Student: The target is CD-NTase-associated protein 15 domain-containing protein, from Alphaproteobacteria.

Target sequence: MDAGETFEAGRLVVRWASSLSLAAVVLLYAGWRWLPMLQSMIFPYLGGCWQGEVRYVDKNQNPCAKPVTMEAKHTLFGIKFLLDSDESTSATLAVHAEKDPDFDRYRLFYVYLNRRKEGVVGGGEAYRGLAVVRWADAPQPSLEGDYFTDTHRDGTLHLRRVEKTPFWKLWR

Starting binder sequence: SEERFLKGVLEIFEALKKGEGMAELVEIAKRNGFSPKEMKLIEKFVLALYSPEERKEKEKELEKLL

A model of the two together, with the target as the first chain:
């Protein structure tokens, strides 16, 4: 066997091994993202658009609710949440996700930075918060839990995943 | 200061991953120099880790640690 044949065979093996490794990573991610069984074994896919409300008690002891939307990005490298409301936006600084010891529940702990929008009272003001939310799949995917801020504005968060629109509605 | 707080919170998240108890979480916050506002935030966060039935007892334990 001459050196040229050995070199070509070695190059081909390295090329195919790298391609197979990349393909395996892609297939593993795709499998987890789209298969409920893998999600229940590892962790649910949280990516997409979520809608709901935050609920709190104002200074007059009246229950209040404000609509919010959340865009979640969930990759193999982590989770990011971007919450938006008419008065403020928030983005996660760090997220920790875990399966609850009860095996039927998943929860997330995250720290976030909230910034009030320009044009509202206190516009441009930023403050920090922590949240504990729990994920449930039935009857619909939901995230519900408690949030706390360093300005003592605490409350509960209630989100449902935006229902998947048919493929033909997504081309916009 | 913001980096200090984030570092402390990340240590708390690591402790939660290990299954550490309330005392360790409070100790992490103290050694990272959390301000009174930040300590109050952590207290509320730690209590939210427990079911509503458990929170009364856990609140008493938390007060002893502070």
């Amino acid at each position: 066997m001459d050196a040229g044949e050995t070199f070509e065979a070695g190059r081909l093996v390295v090329r195919w091994a790298s391609s197979l490794s990349l393909a395996a990573v892609v297939l593993l991610y795709a499998g987890w993202r789209w298969l409920p069984m893998l999600q229940s074994m590892i962790f649910p896919y949280l990516g997409g658009c979520w809608q709901g409300e935050v609920r709190y008690v104002d200074k007059n002891q009246n229950p209040c609710a404000k609509p919010v939307t959340m865009e979640a990005k969930h990759t193999l490298f982590g989770i990011k949440f971007l919450l938006d409301s008419d008065e403020s936006t928030s983005a996660t600084l760090a997220v920790h996700a875990e399966k609850d010891p009860d095996f039927d529940r998943y929860r997330l702990f995250y720290v976030y930075l909230n910034r009030r929008k320009e044009g509202v009272v206190g516009g441009g003001e930023a403050y920090r918060g922590l949240a504990v939310v729990r994920w449930a799949d039935a009857p619909q995917p939901s995230l519900e839990g408690d949030y706390f801020t360093d300005t003592h504005r605490d409350g509960t968060l209630h989100l449902r995943r935006v229902e998947k629109t048919p493929f033909w509605k997504l081309w916009r | 200061s913001e980096e200090r707080f984030l570092k402390g919170v990340l240590e708390i998240f690591e402790a939660l991953k290990k299954g550490e108890g309330m005392a360790e979480l409070v100790e992490i916050a103290k050694r990272n120099g959390f301000s009174p506002k930040e300590m109050k935030l952590i207290e509320k966060f730690v209590l939210a880790l427990y079911s509503p039935e458990e929170r009364k007892e856990k609140e008493k334990e938390l007060e002893k640690l502070l």

Tutor: All structures and binding outcomes here are computed rather than measured.

Student: Could Phe5Tyr/Glu38Asn/Lys40Met/Leu49Ile weaken the binder's interaction with the target?

Tutor: Yes, it is predicted to weaken it. In the starting design, our template, Phe5 rests on the target's Arg128 and Glu38 forms a salt bridge with it. Lys40 lies against the target's His152, while Leu49 touches its Phe109 and makes a backbone hydrogen bond to its Arg107. The mutant cannot be placed reliably, so no single replacement can be blamed.

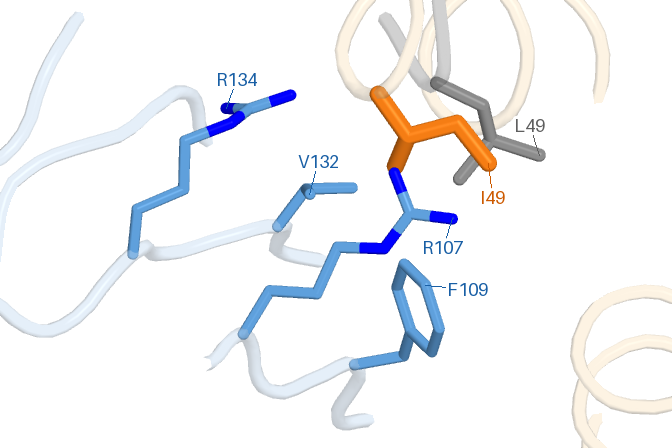
Leu49Ile laid onto the template's pose near target Arg107, Phe109, Val132 and Arg134, with the old side chain gray, the new one orange and target residues blue. Each close-up shows one of several predicted models, with close polar atoms joined by dashes; the description keeps to bonds found in a majority of the models.

Student: Would you keep the Leu41Met mutant or drop it?

Tutor: Keep it; predicted binding improves greatly. Leu41, in the binder's third helix, touches the target's Leu130, Phe148 and Thr149. Methionine retains these and also reaches Gly129 and Asp150, probably because its longer, unbranched chain follows the surface better. The binder's Ile42 and Phe45 also settle onto target Leu130 and Phe148, respectively. This becomes the template.

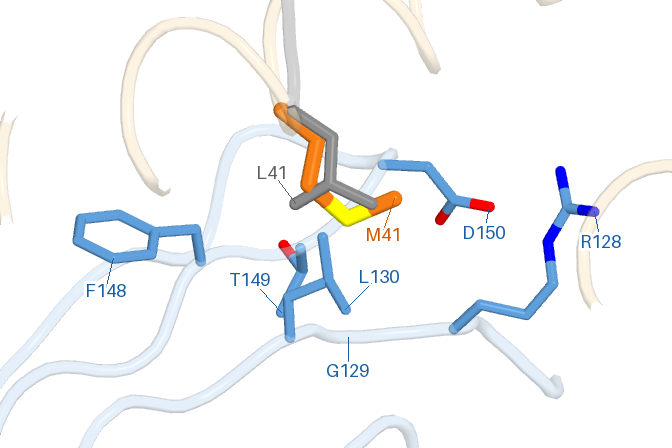
Leu41Met with target Gly129, Leu130, Phe148, Thr149 and Asp150.

Student: Could Glu2Asn/Phe5Tyr/Phe13Val/Leu49Phe cost the binder some of its grip?

Tutor: Yes, the modelled grip loosens sharply. Glu2 only skims the target, but Phe5 meets its Arg128, Phe13 covers its His96, Phe109 and Tyr110, and Leu49 also meets Phe109. Shrinking Phe13 could leave a gap, though with several replacements and no dependable pose, that is a guess.

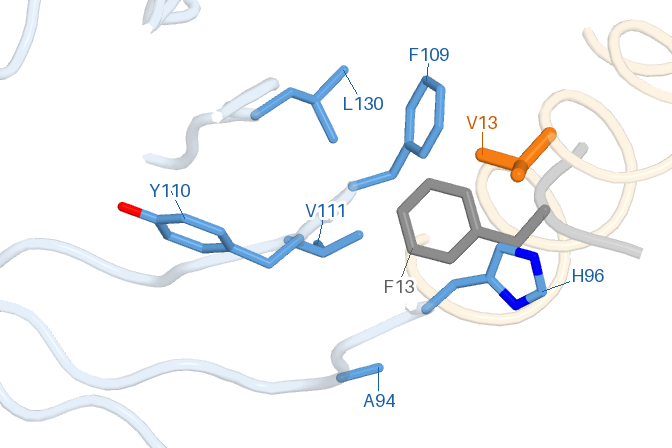
Phe13Val with target His96, Phe109 and Tyr110.

Student: What's the binding verdict on Glu38Arg?

Tutor: Unfavorable: much weaker predicted binding. The binder's Glu38 pairs with the target's positive Arg128, and arginine puts a like charge there instead. It finds a new salt bridge to the target's Asp150, but that apparently cannot repay the lost attraction and added repulsion.

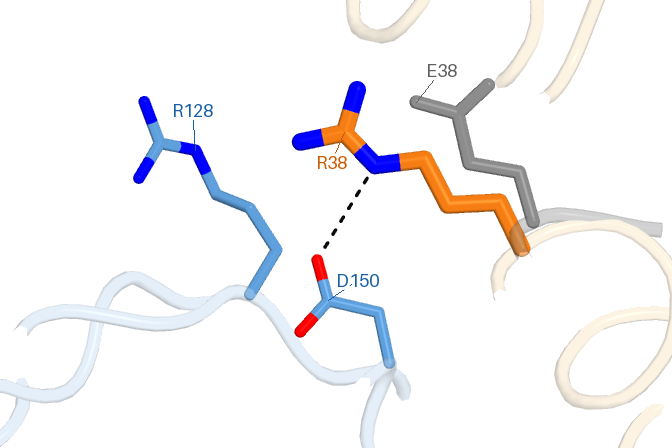
Glu38Arg with target Arg128 and Asp150.

Student: How's binding affected by Lys44Ser?

Tutor: Very negatively, by prediction. The binder's Lys44 lays its chain on the target's Phe148 and forms a salt bridge with its Asp154. Serine is short and neutral, so it probably does neither job, though the mutant's position on the target is uncertain.

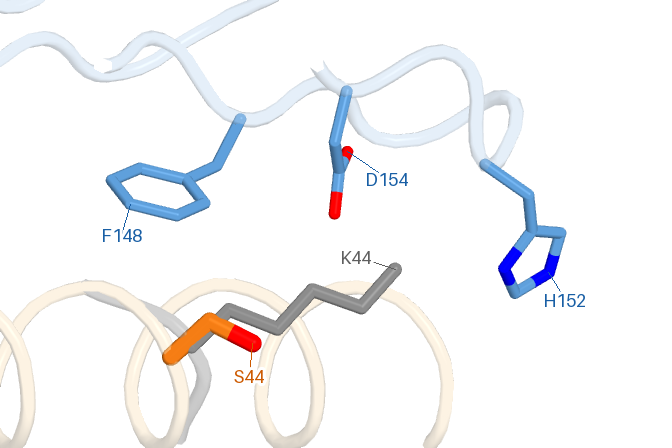
Lys44Ser with target Phe148, His152 and Asp154.

Student: Would Leu49Val likely compromise the binder's hold?

Tutor: Unlikely; the hold is predicted to tighten. In the template, Leu49 touches just the target's Phe109. Valine keeps that contact, adds Val132 and makes a backbone hydrogen bond to Arg134. The smaller side chain may let this end of the third helix sit closer. This mutant is the new template.

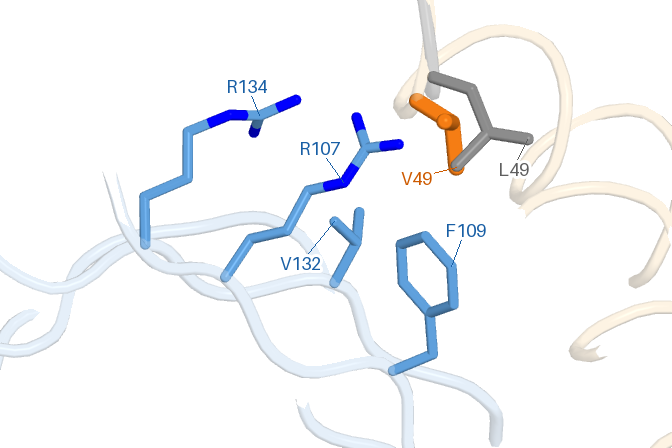
Leu49Val with target Arg107, Phe109, Val132 and Arg134.

Student: Could Lys17Glu weaken the interaction?

Tutor: Unlikely; predicted binding stays similar. Lys17, in the binder's first helix, leans on the target's His96, while glutamate only brushes His96 and Glu98. Since reversing the charge matters so little, this contact seems to contribute little here. The template keeps lysine.

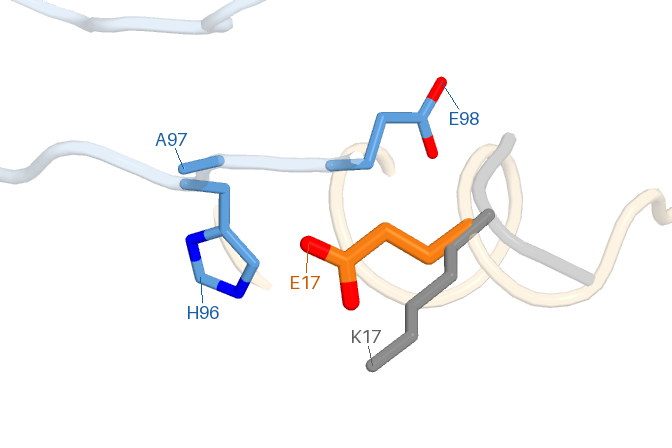
Lys17Glu with target His96 and Glu98.

Student: Would you keep Lys44Tyr or drop it?

Tutor: Drop it; computed binding suffers badly. A ring might seem a good partner for the target's Phe148, but tyrosine cannot reproduce lysine's salt bridge to the target's Asp154. No convincing bound arrangement emerges, so the lost charge is only a likely cause.

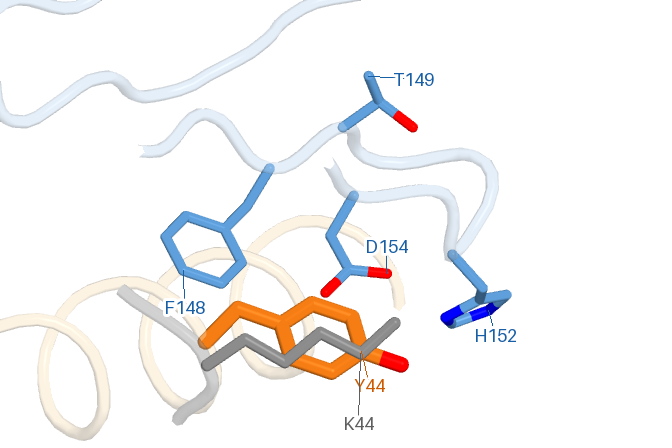
Lys44Tyr with target Phe148, Thr149, His152 and Asp154.

Student: Could Lys44His cost the binder some grip?

Tutor: Yes, the predicted grip loosens, though less than with serine or tyrosine. Histidine still touches the target's Phe148 and offers its Asp154 a hydrogen bond in place of the salt bridge. The binder's Val49 also loses target Val132. A mostly neutral side chain seems only a partial substitute for lysine.

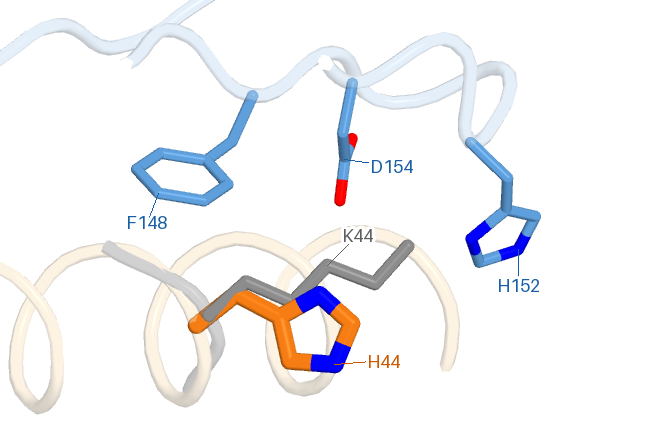
Lys44His with target Phe148, His152 and Asp154.

Student: What's the verdict on Leu10Ile/Glu38Met/Ile42Leu/Val49Ile?

Tutor: Unfavorable: far weaker binding is expected. Binder position 10 grazes the target's Ala94 either way. Met38 gives up the salt bridge to target Arg128, and Leu42 eases away from target Leu130. Ile49 keeps the target's Phe109 but loses Val132, and its backbone hydrogen bond shifts from Arg134 to Arg107. The lost charge pair is a plausible culprit, but the effects are entangled.

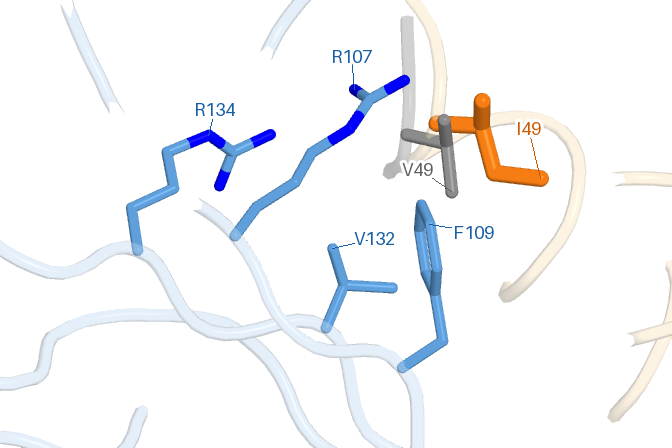
Val49Ile with target Arg107, Phe109, Val132 and Arg134.

Student: How's binding affected by Lys37Arg?

Tutor: It isn't, really, in the prediction. The binder's Lys37 rests against the target's Asp150, and arginine instead forms a hydrogen bond to that residue's backbone. Both are long and positive, and the contacts seem to be an even trade. The template stays as it is.

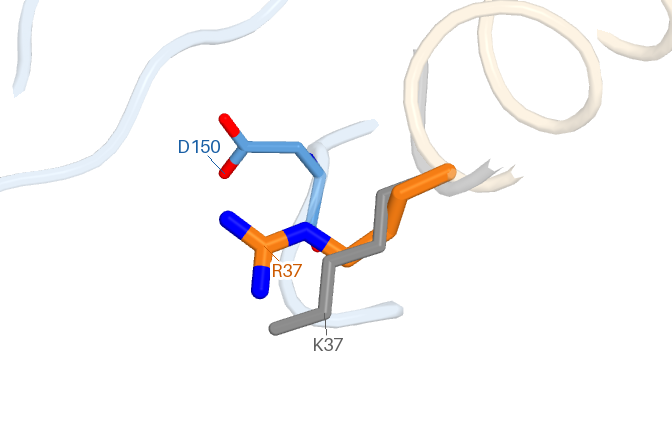
Lys37Arg with target Asp150.

Student: Would Phe5Leu likely compromise the hold?

Tutor: Yes, the prediction has it severely compromised. Phe5, in the binder's first helix, lies against the target's Arg128. Aromatic rings pair well with arginine's flat, charged end, and leucine offers no such face. That remains an inference, since the mutant finds no trustworthy placement.

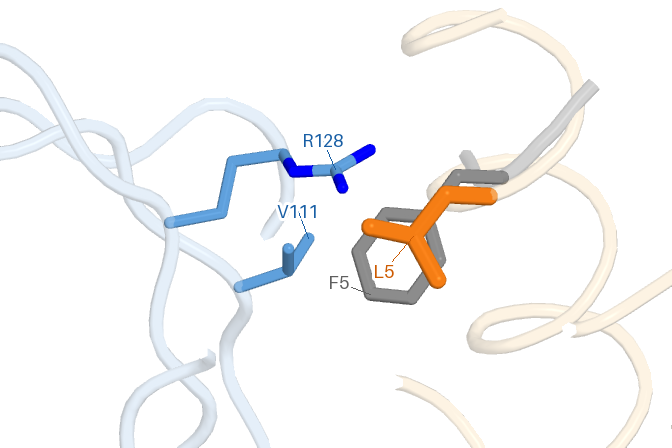
Phe5Leu laid onto the template's pose near target Val111 and Arg128.

Student: Could Arg4Glu/Val9Met/Glu38Gly/Lys44Gln weaken the interaction?

Tutor: Yes, it likely weakens it greatly. Replacing the binder's Arg4 removes a like charge near the target's Arg128, but Met9 adds bulk where valine meets the target's Val111 and Leu130. Gly38 and Gln44 cannot form the salt bridges to target Arg128 and Asp154. The pose is unresolved, and any benefit from Glu4 would be hidden.

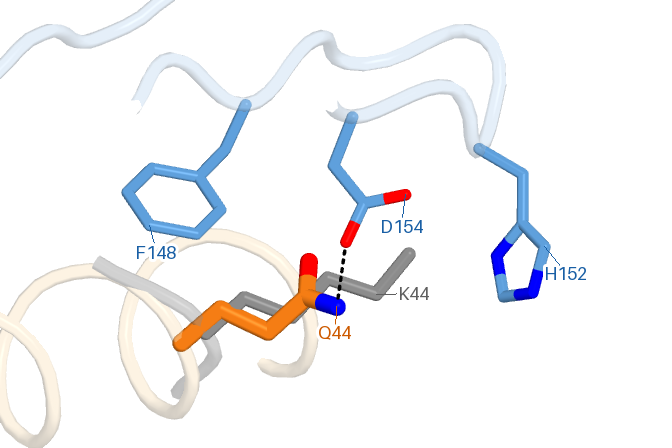
Lys44Gln with target Phe148, His152 and Asp154.

Student: Would you keep Ile42Leu or drop it?

Tutor: Either way; predicted binding hardly shifts. The binder's Ile42 sits against the target's Leu130, which leucine only just reaches. That contact seems minor, so this replacement alone probably doesn't explain the earlier loss when it accompanied Glu38Met. The template retains isoleucine.

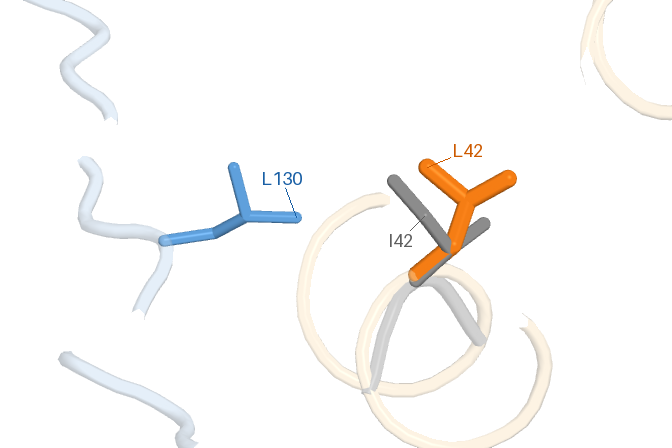
Ile42Leu with target Leu130.

Student: Could Leu6Val/Val9Ala/Lys17Glu/Ser51Pro cost the binder some grip?

Tutor: No, the modelled grip tightens. Val6 nestles against the target's Leu93 and Val111, which leucine only skimmed, while Ala9 draws back from its Val111 and Leu130. The binder's Phe5 now reaches both of those, and its Leu10 meets target Ala94. Glu17 forms a hydrogen bond to the target's His96, despite lying against the like-charged Glu98. Position 51, in a binder loop, has no lasting contact before or after.

Smaller side chains may let the first helix settle in better. Still, no replacement earns individual credit, and Lys17Glu alone made little difference. The whole set enters the template.

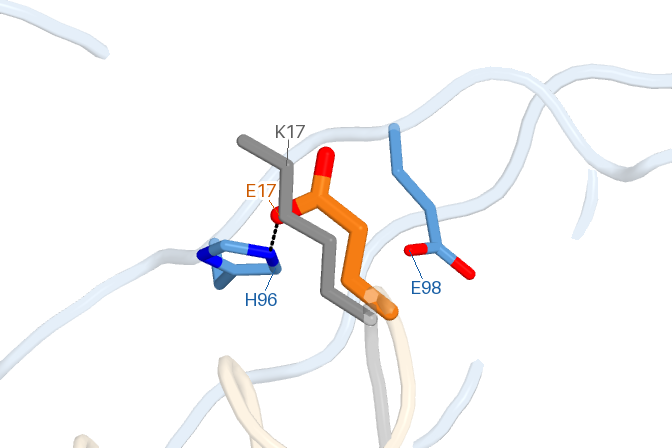
Lys17Glu with target His96 and Glu98.

Student: What's the verdict on Ala9Phe?

Tutor: Unfavorable: much weaker computed binding. The ring presses on the target's Val111 and Leu130, which alanine scarcely reaches, but its neighbors pay for it. The binder's Phe5 and Phe13 lose target Leu130, and its Val6 loses target Val111. Bulk here probably props the helix away from the surface.

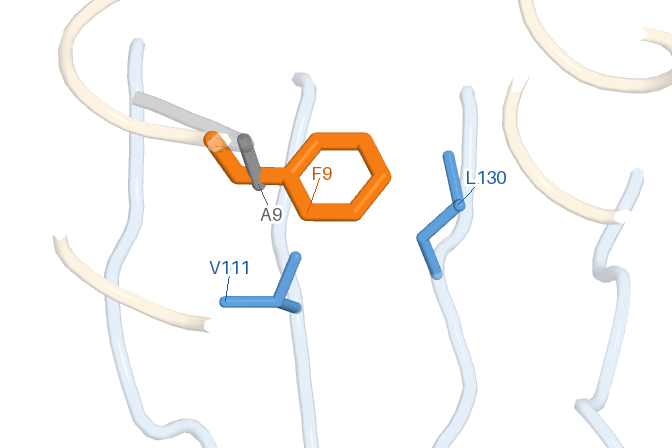
Ala9Phe with target Val111 and Leu130.

Student: How's binding affected by Phe13Ile?

Tutor: Negatively, and the predicted loss is large. The binder's Phe13 spans the target's His96, Phe109, Tyr110 and Leu130, whereas isoleucine reaches only His96 and Phe109. The binder's Val6 and Leu16 also slip off target Val111 and Phe109, respectively. This patch seems to need a broad ring, beyond mere hydrophobicity.

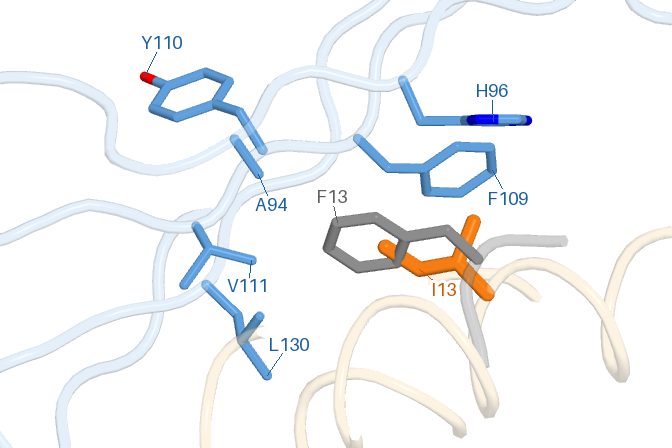
Phe13Ile with target His96, Phe109, Tyr110 and Leu130.

Student: Would Leu16Lys/Glu17Lys/Glu38Arg/Phe45Tyr likely compromise the hold?

Tutor: Yes, it is expected to compromise it heavily. Lys16 brings a charge where leucine meets the target's Phe109, and Lys17 replaces the hydrogen-bond partner of target His96. Tyr45 adds a hydroxyl to a ring lying among the target's Phe109, Leu130, Ala131, Val132 and Phe148. The binding arrangement is unclear, and since Glu38Arg was very damaging alone, the others cannot be judged separately.

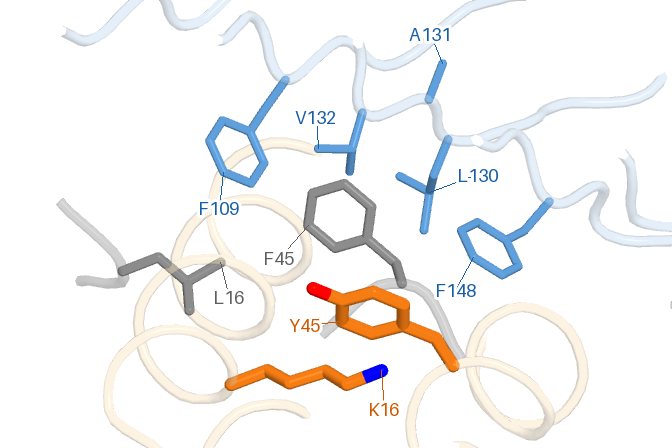
Phe45Tyr and Leu16Lys with target Phe109, Leu130, Ala131, Val132 and Phe148.

Student: Which design comes out best overall?

Tutor: The template carrying Leu6Val/Val9Ala/Lys17Glu/Leu41Met/Leu49Val/Ser51Pro. It is predicted to bind far better than the starting design, with a confidently modelled interface.

Final binder sequence: SEERFVKGALEIFEALEKGEGMAELVEIAKRNGFSPKEMKMIEKFVLAVYPPEERKEKEKELEKLL

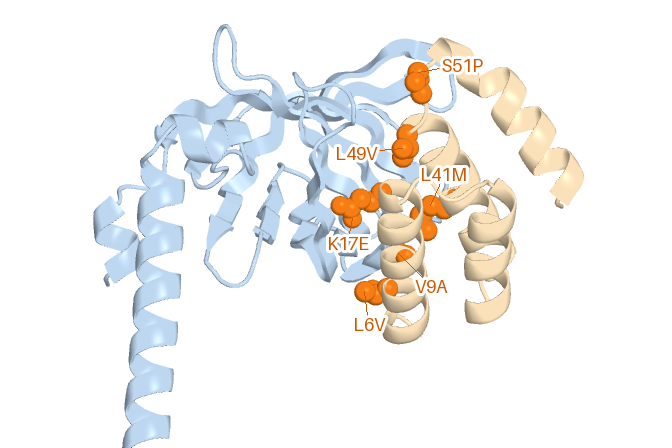
The whole final complex, with the target pale blue, the binder pale orange and side chains that differ from the start as orange spheres.

Student: So what does this target want from a binder?

Tutor: The predictions favor a close hydrophobic fit of the binder's first and third helices over the target's strands, around Phe109, Val111, Leu130, Val132 and Phe148. On the binder, that means phenylalanine at 5 and 13, flexible methionine at 41 and compact valine at 49. Leu16 and Phe45 belong to this surface too, though neither is tested alone. Small residues at 6 and 9 appear helpful, but that gain comes as part of a group.

The predictions also favor two charge pairs: binder Glu38 with target Arg128, and binder Lys44 with target Asp154. Binder positions 17, 37 and 42 tolerate the single replacements tried. What to avoid is a positive charge at 38, a neutral residue at 44, aliphatic substitutes for the rings at 5 and 13, and a bulky side chain at 9.